# Antibody Fv against a Macrococcus nuclear transport factor 2 family protein

Target sequence: MDAPEKEIYYVYKSLCESLINEDLKELDRLFMNGSNIADLTGYKLSKKELLEAIQNQDVKYFKMREEAIEILVKEKLATVIAYNIVDANLQGYRNKWRIKSRLSLVKFEEEWEISHLDISTYKKL

Starting Fv, with VH and VL each numbered sequentially: VH: QVQLQQSGPELVRPGVSVKISCKGSGYTFTHHFMHWVKQSHAESLEWIGVIAVKSGETNYNQKFKDKATMTVDISSSTAYLELARLTSEDSAIYYCARSDLDSDAFAYWGQGTLVTVSS VL: DIVMTQTPKFLLVSAGDKVTITCKASQSVDDLLTWYQQKPGQSPKLLIYYADNRYTGVPDRFTGSGYGTDFTFTISTVQAEDLAVYFCQQGYSDTDTFGGGTKVEIK

Computed backbone of the complex, before any changes:
């Protein structure tokens, strides 16, 4: 990976680690204030709704195992497509979920922030 | 500059096995899945399976489960397809293909490896 | 397995003609339908993904449409360089399957 891609990869890893550690302060920093998170049903959460869901234990992340990742960087915009096996409890259902994540990132005031996160499932390997 | 370079043509006798290689360059090898596809003739493409390069986990087309074995060598950035107990029906061009993760489609293909099983 | 029935099997057309190829799935594949072009002696080349999205660098004369079971691929104004076999592929099920191909020849 080149230097811009490595920078984005570290933001992505910070997201993953912050979800597992329930680091609400870091999650608040990583997401733009106007950001959207589309969940598996297509419902769009705000950043605040995501942080509340974690705080309320409506969602809990235990482990993420990266299977594949693609990083595209173009000046102040970036896209991450990541395939993970996610051990998580999602609204009472603990499972190893196959999660495809699409992150949109924008460089604002010399920092990369997540403007949109879209998650879906991918088929069994 | 993503490139998939396959090993050269194979002429083999029935009943033996062959191992085809596919070397990936121009990208981080462990970040992507690798697929294998059989082409028996100009109008016949069959998906053999996929390997998750980072984990080594595989999913095979049931038709090929007893015929094909997919492996990877991360240190050499090379994927392998081994075909066992060859018959004339295994004579084909074999491709490796890498998906583009956003499109979920086979954006990159090797040049193909011709396997000919003599009678 | 999901059977992909591709029609027609063969087209002979003149340069400038419109080419239409259809692909029918035996059950719904949503929009997880891909089109490839394979020129003589070459590997397949990705043209269309998710039924109607052109891959980077693909000319706008190539289009796709459809959802569920019925899919259409079109070359609006065929050129001599479009001589190839065209394949659809579904990626919905655990086992990917291809259509039987359509050979396009130019007079």
């Amino acid at each position: 990976m080149d230097a811009p891609e490595k920078e984005i990869y570290y933001v992505y890893k910070s997201l993953c680690e912050s979800l597992i550690n329930e680091d609400l302060k870091e999650l608040d920093r990583l997401f733009m204030n106007g950001s959207n998170i589309a969940d598996l049903t297509g419902y769009k959460l705000s950043k605040k709704e995501l942080l509340e869901a974690i705080q309320n234990q409506d969602v809990k992340y235990f482990k993420m195992r990266e299977e594949a990742i693609e990083i595209l960087v173009k000046e102040k915009l970036a896209t991450v497509i990541a395939y993970n096996i996610v051990d998580a409890n999602l609204q009472g259902y603990r499972n190893k979920w196959r999660i495809k994540s699409r992150l949109s990132l924008v460089k604002f005031e010399e920092e990369w922030e997540i403007s949109h996160l879209d998650i879906s499932t991918y088929k069994k390997l | 500059q993503v490139q998939l370079q396959q090993s050269g043509p194979e002429l083999v006798r029935p009943g033996v096995s062959v191992k085809i290689s596919c070397k990936g360059s121009g990208y981080t090898f462990t970040h992507h899945f690798m697929h294998w596809v059989k082409q028996s003739h100009a109008e016949s493409l069959e998906w053999i399976g996929v390997i998750a390069v980072k984990s080594g986990e595989t999913n095979y087309n049931q038709k090929f489960k007893d015929k094909a074995t997919m492996t990877v060598d991360i240190s050499s950035s090379t994927a392998y397809l081994e075909l066992a107990r060859l018959t004339s029906e295994d004579s084909a061009i074999y491709y490796c293909a890498r998906s583009d993760l956003d499109s979920d489609a086979f954006a990159y293909w090797g040049q193909g490896t011709l396997v000919t099983v003599s009678s | 397995d999901i059977v992909m029935t591709q029609t027609p099997k063969f087209l002979l057309v003149s340069a400038g003609d419109k080419v239409t190829i259809t692909c029918k799935a035996s059950q719904s594949v949503d929009d997880l339908l891909t089109w490839y072009q394979q020129k003589p002696g070459q590997s397949p080349k990705l043209l269309i993904y998710y039924a109607d999205n052109r891959y980077t660098g693909v000319p706008d004369r190539f289009t796709g449409s459809g959802y569920g079971t019925d899919f259409t691929f079109t070359i609006s104004t065929v050129q001599a360089e479009d001589l190839a076999v065209y394949f659809c592929q579904q990626g919905y099920s655990d086992t990917d399957t291809f259509g039987g191909g359509t050979k396009v020849e130019i007079k």

All structures and binding effects here are computed predictions, not laboratory measurements.

## The VH loops and the target's strands

Round 1 combines VH K54S in CDR-H2 with VH D102G in CDR-H3, and is predicted to destabilize the complex severely. In the parent (the best design so far), VH K54 forms a salt bridge with target E66. VH D102 forms another with target R102, packs against target I81 and hydrogen-bonds through its backbone to target K100. The variant cannot be placed reliably. Losing both charge pairs is a plausible cause, though their shares are unknown.

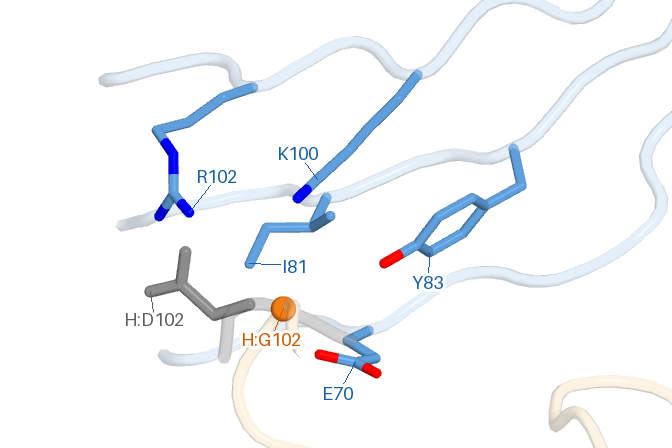
VH D102G near target I81, K100 and R102, with the old side chain gray, the new one orange and target residues blue. Each close-up shows one of several predicted models, with close polar atoms joined by dashes; the discussion ignores those that don't recur across predictions.

Round 2 tries VH D100E in CDR-H3, which gives a much poorer predicted binder. VH D100 already lies close to the like charge of target E70. A longer acid might worsen that repulsion, but the model finds no dependable binding mode to confirm it.

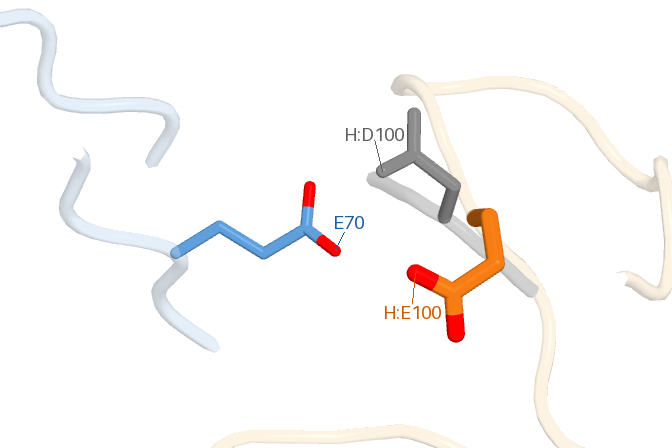
VH D100E beside target E70.

In round 3, VH F33L in CDR-H1 is predicted to impair binding greatly. The phenylalanine spans target E67, A68, Y83 and L125, whereas leucine reaches only A68 and L125. VH H32 and R98 also lose hold of target E70, and VH V50 loses target L125. The broad ring seems to brace its neighbours as well as cover the target.

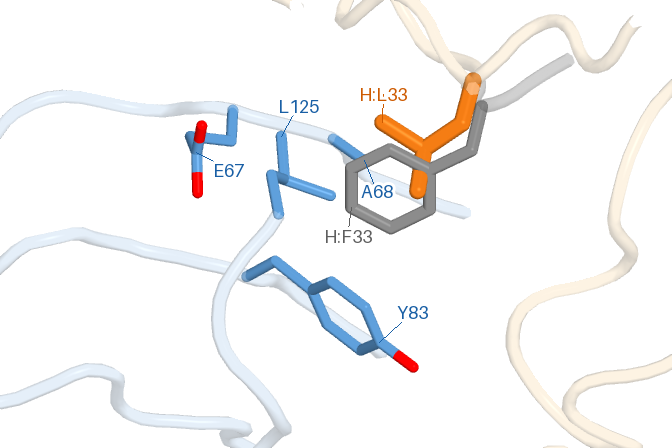
VH F33L with target E67, A68, Y83 and L125.

Round 4 pairs VH N59Y in CDR-H2 with VH D102V and yields a poorer predicted binder. VH N59 rests on target L125, while the tyrosine only grazes it and target K124. Valine keeps the packing on target I81 but loses the bonds to target K100 and R102. The VH R98 salt bridge and two backbone hydrogen bonds from VH L101 go too. New packing between VH K54 and target E66, and a salt bridge from VL D96 to target K124, apparently cannot compensate.

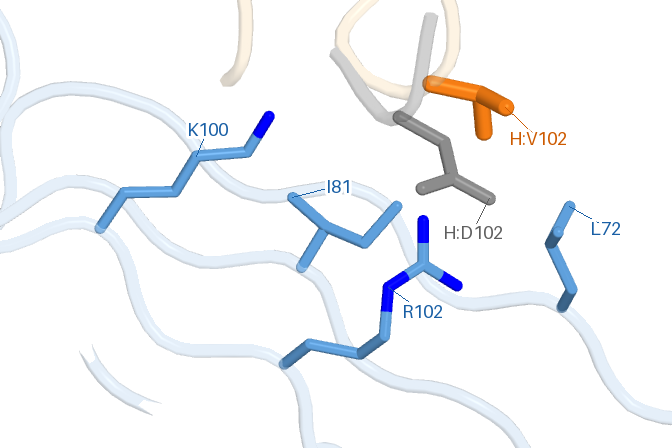
VH D102V among target L72, I81, K100 and R102.

## Around target E67 and K123

Round 5 brings VH A52T in CDR-H2 together with VH S99I in CDR-H3, and is predicted to stabilize the complex. The alanine only brushes target E67 and L125. The larger threonine packs against E67, and nearby VH K54 gains packing on target E66. Neither residue at VH 99 makes a lasting target contact, so any contribution there is probably indirect. Both edits are carried forward, their separate effects unknown.

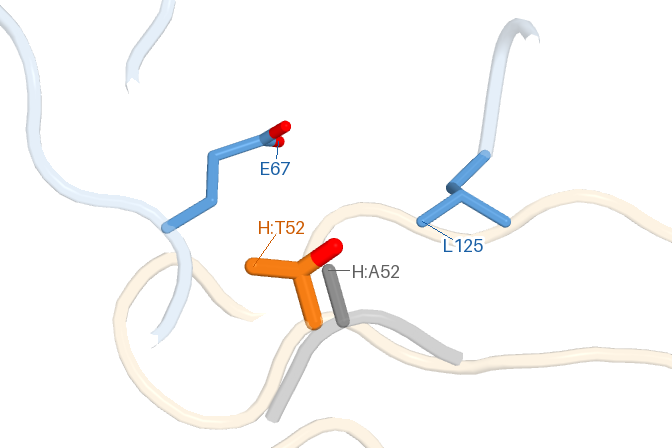
VH A52T next to target E67 and L125.

Round 6 makes two CDR-H1 edits, VH H31R and F33Y, which together are predicted to impair binding. Arginine keeps the histidine's packing on target M1 and I69 and its backbone hydrogen bond to I69, adding contact with target Y9 and a salt bridge to target E5. Tyrosine keeps the ring contacts and adds a hydrogen bond to target E67. Only the packing of VH K54 on target E66 is lost, so the contacts explain little. Stripping water from the new polar groups may cost more than their bonds repay.

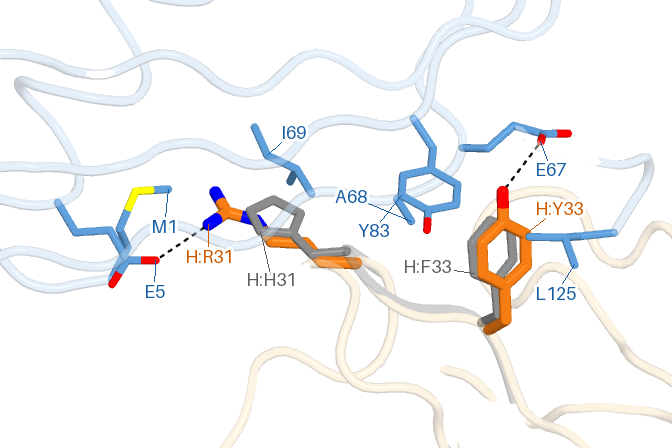
VH H31R and F33Y with target M1, E5, E67, A68, I69, Y83 and L125.

In round 7, VL Y92K in CDR-L3 makes a better predicted binder and joins the parent. Tyrosine and lysine alike only skim target K123, so direct contacts do not account for the gain.

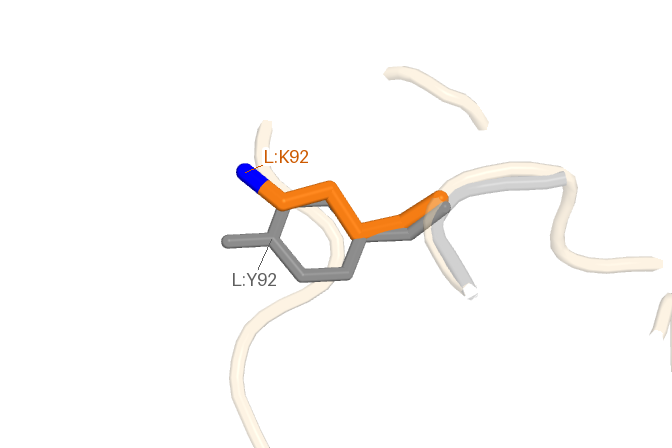
VL Y92K, with no target residue close enough to be drawn.

## The patch at target E70, I81 and Y83

Round 8 introduces VH L101D in CDR-H3, and is predicted to destabilize the complex heavily. The leucine nestles against target A68, I69, E70, I81 and Y83, while its backbone hydrogen-bonds to target E70, Y83 and K100. No trustworthy arrangement emerges with aspartate. A negative charge likely suits neither this largely nonpolar patch nor the adjacent target E70.

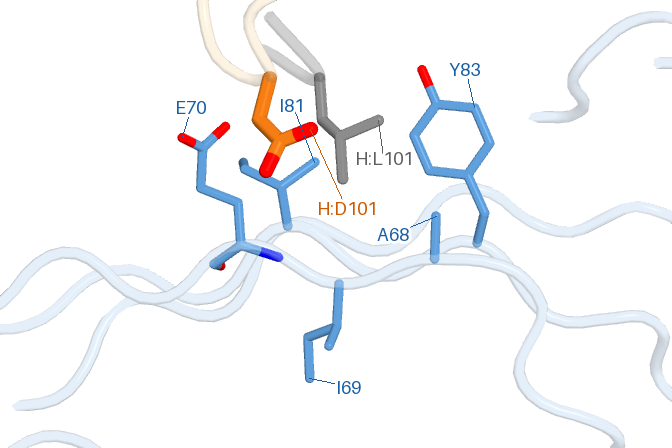
VH L101D, overlaid on the parent's pose, with target A68, I69, E70, I81 and Y83.

Round 9 couples VH H32Q in CDR-H1 with VH D104E in CDR-H3, and is predicted to improve binding. The histidine's packing on target E70 gives way to light glutamine contact with target A68, I69 and E70. Glutamate retains the aspartate's salt bridge to target K100 but drops its hydrogen bond to target Y83, and VL Y50 in CDR-L2 regains a hydrogen bond to target K100. A better arrangement around that lysine may be the benefit, although neither edit is tested alone. Both enter the parent.

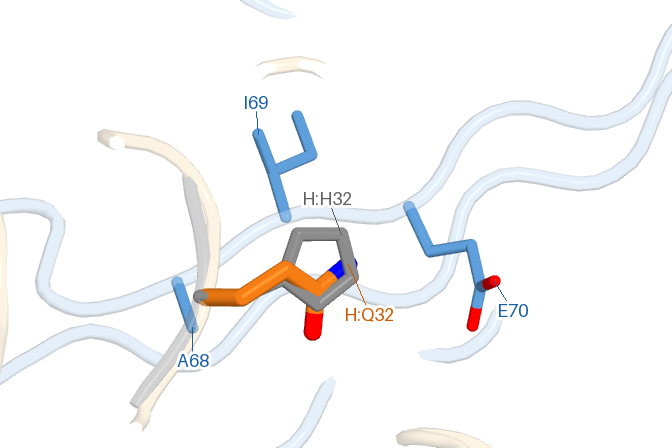
VH H32Q alongside target A68, I69 and E70.

With VH L101N and D102T, round 10 produces a far poorer predicted binder. Asparagine hydrogen-bonds to the backbone of target I81, but loses the leucine's packing on target A68 and I69 and its backbone bonds to target Y83 and K100. Threonine sits loosely, without the bonds to target K100 and R102. VH E104 gains a hydrogen bond to target Y83, while VL Y50 loses its own to target K100. The new polar contacts appear to be a poor trade for nonpolar packing and a salt bridge.

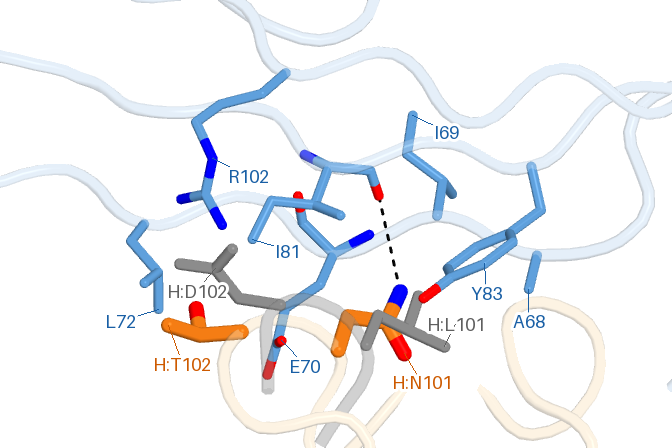
VH L101N and D102T facing target A68, I69, E70, L72, I81, Y83 and R102.

Round 11 tests VH F33R, which is predicted to impair binding sharply. Arginine forms a salt bridge with target E67 and still touches target L125, but abandons target A68 and Y83. The Fv shifts, picking up contacts with target Y9 and the I69 backbone. Meanwhile VH R98 and L101 lose their bonds to target E70, and VH V50 leaves target L125. As with leucine, removing the ring seems to unsettle the surrounding interface.

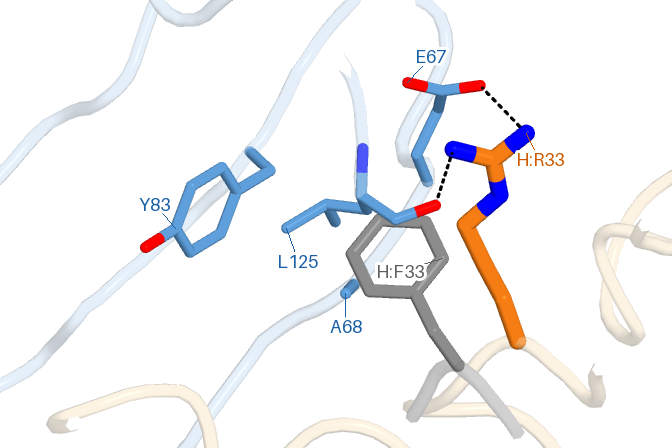
VH F33R with target E67, A68, Y83 and L125.

In round 12, VH K54S and L101P are predicted to destabilize the complex greatly, and the variant's position on the target is uncertain. Serine cannot replace the lysine's salt bridge to target E66. Proline lacks both the leucine's reach and a backbone NH, so it could disrupt packing and hydrogen bonding at once. Either edit might be responsible.

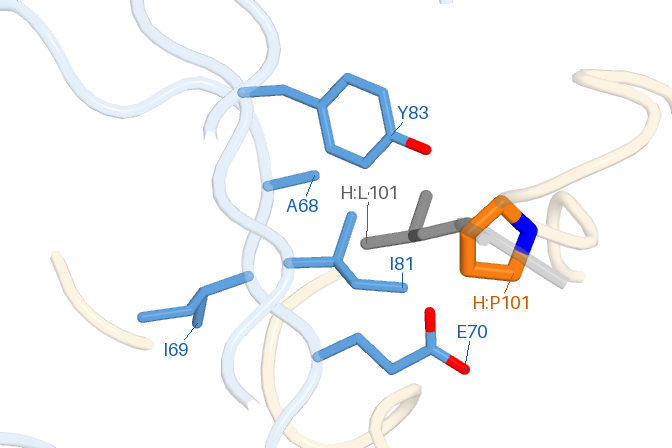
VH L101P at target A68, I69, E70, I81 and Y83.

## The target's C-terminal tail

Round 13 joins VH V50N in CDR-H2 to VL S93E in CDR-L3, giving a poorer predicted binder. Like valine, asparagine lies against target L125, and the backbone at VL 93 still hydrogen-bonds to target K123. The unchanged contacts offer no explanation, though a polar amide may be a worse partner for the target's leucine.

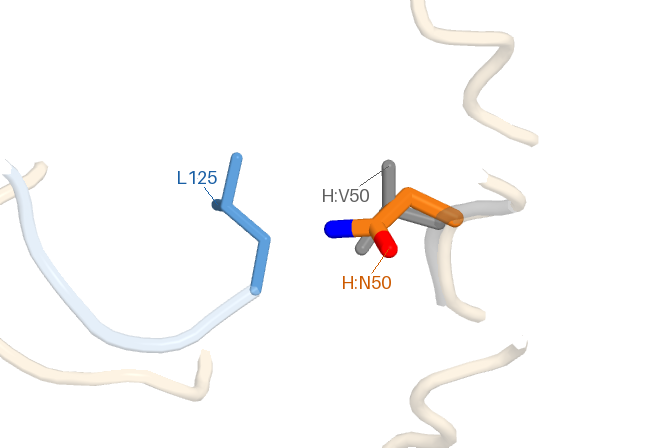
VH V50N against target L125.

Round 14 enlarges two side chains with VH S55I in CDR-H2 and VL D94W in CDR-L3, and is predicted to impair binding substantially. VH 55 remains at the fringe of target R65. Tryptophan packs against target K123 and K124, which the aspartate hardly reaches. VH Q32 and E104 gain hydrogen bonds to the target's I69 backbone and Y83, respectively, while VH K54 loses its packing and VL Y50 its hydrogen bond. Removing an acid near two lysines may matter, but the contacts do not settle the cause.

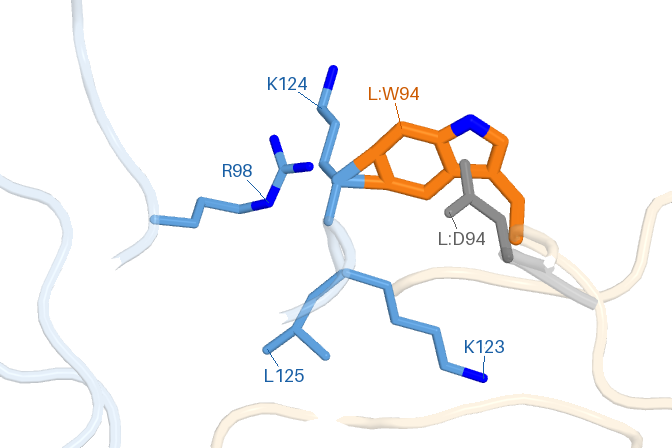
VL D94W near target R98, K123, K124 and L125.

## The strand from target E67 to E70

In round 15, VH Q32F leaves predicted binding about the same, and the parent keeps glutamine. The ring packs on target E70 in place of the glutamine's glancing contacts with target A68, I69 and E70. Closer packing here seems to bring little net benefit.

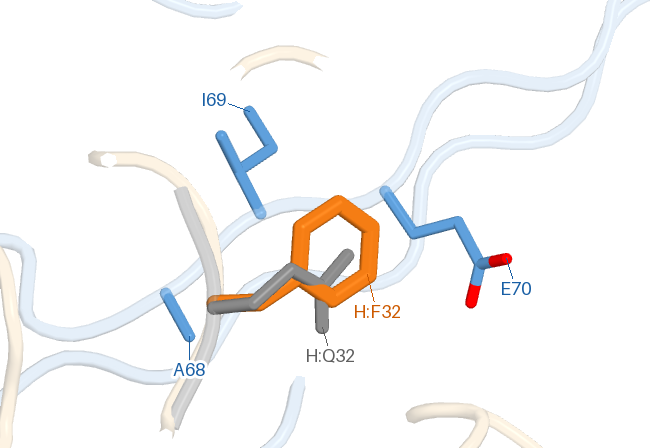
VH Q32F beside target A68, I69 and E70.

Round 16 combines VH Q32Y and L101W, and the result is a much poorer predicted binder with no well-defined placement. Since the similar phenylalanine is tolerated at VH 32, suspicion falls mainly on tryptophan, which may be too bulky for the leucine's site by target I81 and Y83.

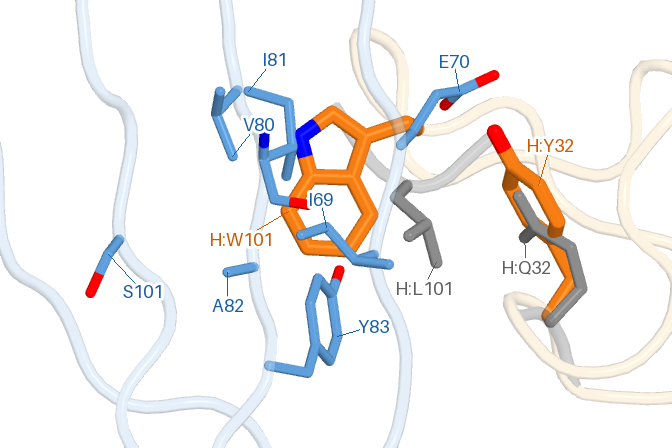
VH L101W and Q32Y, overlaid on the parent's pose, with target I69, E70, I81 and Y83.

Round 17 pairs VH T52K with VH L101W and is predicted to destabilize the complex severely. Lysine could in principle pair with target E67, where the threonine packs, but the variant cannot be positioned with confidence. Tryptophan is common to this round and the previous one, which supports crowding at VH 101 without clearing the lysine.

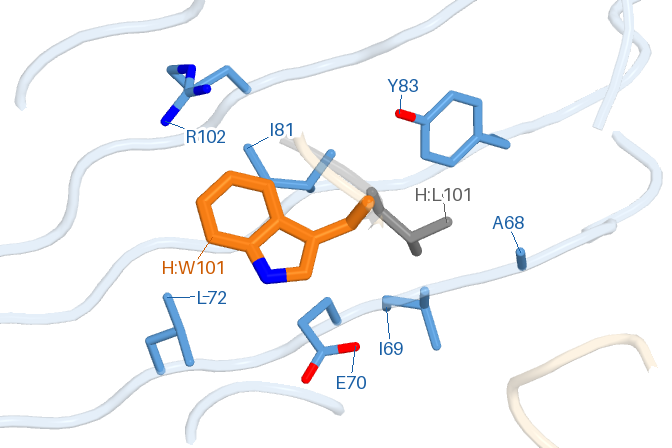
VH L101W among target A68, I69, E70, L72, I81, Y83 and R102.

## The interface as a whole

The best design is the parent from round 9, carrying VH H32Q, A52T, S99I and D104E with VL Y92K. It is a far better predicted binder than the starting Fv, and its interface is modelled with confidence.

Final Fv: VH: QVQLQQSGPELVRPGVSVKISCKGSGYTFTHQFMHWVKQSHAESLEWIGVITVKSGETNYNQKFKDKATMTVDISSSTAYLELARLTSEDSAIYYCARIDLDSEAFAYWGQGTLVTVSS VL: DIVMTQTPKFLLVSAGDKVTITCKASQSVDDLLTWYQQKPGQSPKLLIYYADNRYTGVPDRFTGSGYGTDFTFTISTVQAEDLAVYFCQQGKSDTDTFGGGTKVEIK

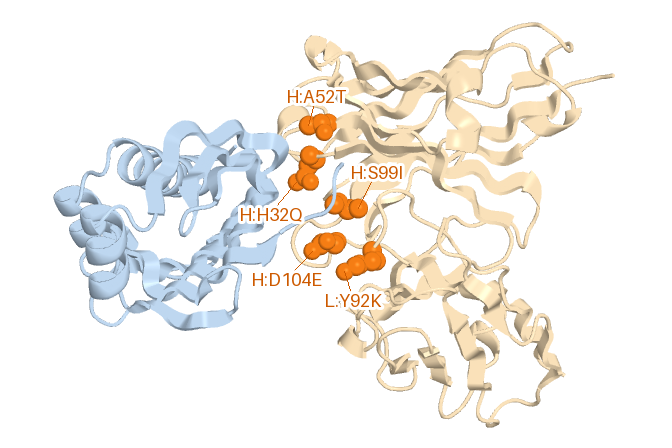
The final complex, with the target pale blue, the Fv pale orange and side chains that differ from the start shown as orange spheres.

The predictions favor two nonpolar anchors on the target's strands: phenylalanine at VH 33, across target E67, A68, Y83 and L125, and leucine at VH 101, by target I81 and Y83 with its backbone free to hydrogen-bond. Every variant that replaces either ranks lower, although several include a second edit.

Around these anchors, the favored design matches the target's charges. VH K54 meets target E66, VH E57 meets R65, VH R98 meets E70, VH D102 meets R102, VH E104 meets K100, and VL D96 meets K123. It also has a compact threonine at VH 52 and valine at VH 50 against target L125. Backbone hydrogen bonds tie VH H31 to target I69, and VL G91 and S93 to target K123. VH 32 accepts glutamine or phenylalanine, while the gain from lysine at VL 92 remains unexplained.

The predictions argue against lengthening the acid at VH 100, putting a polar, rigid or oversized residue at VH 101, and giving up the ring at VH 33 for a smaller or charged side chain.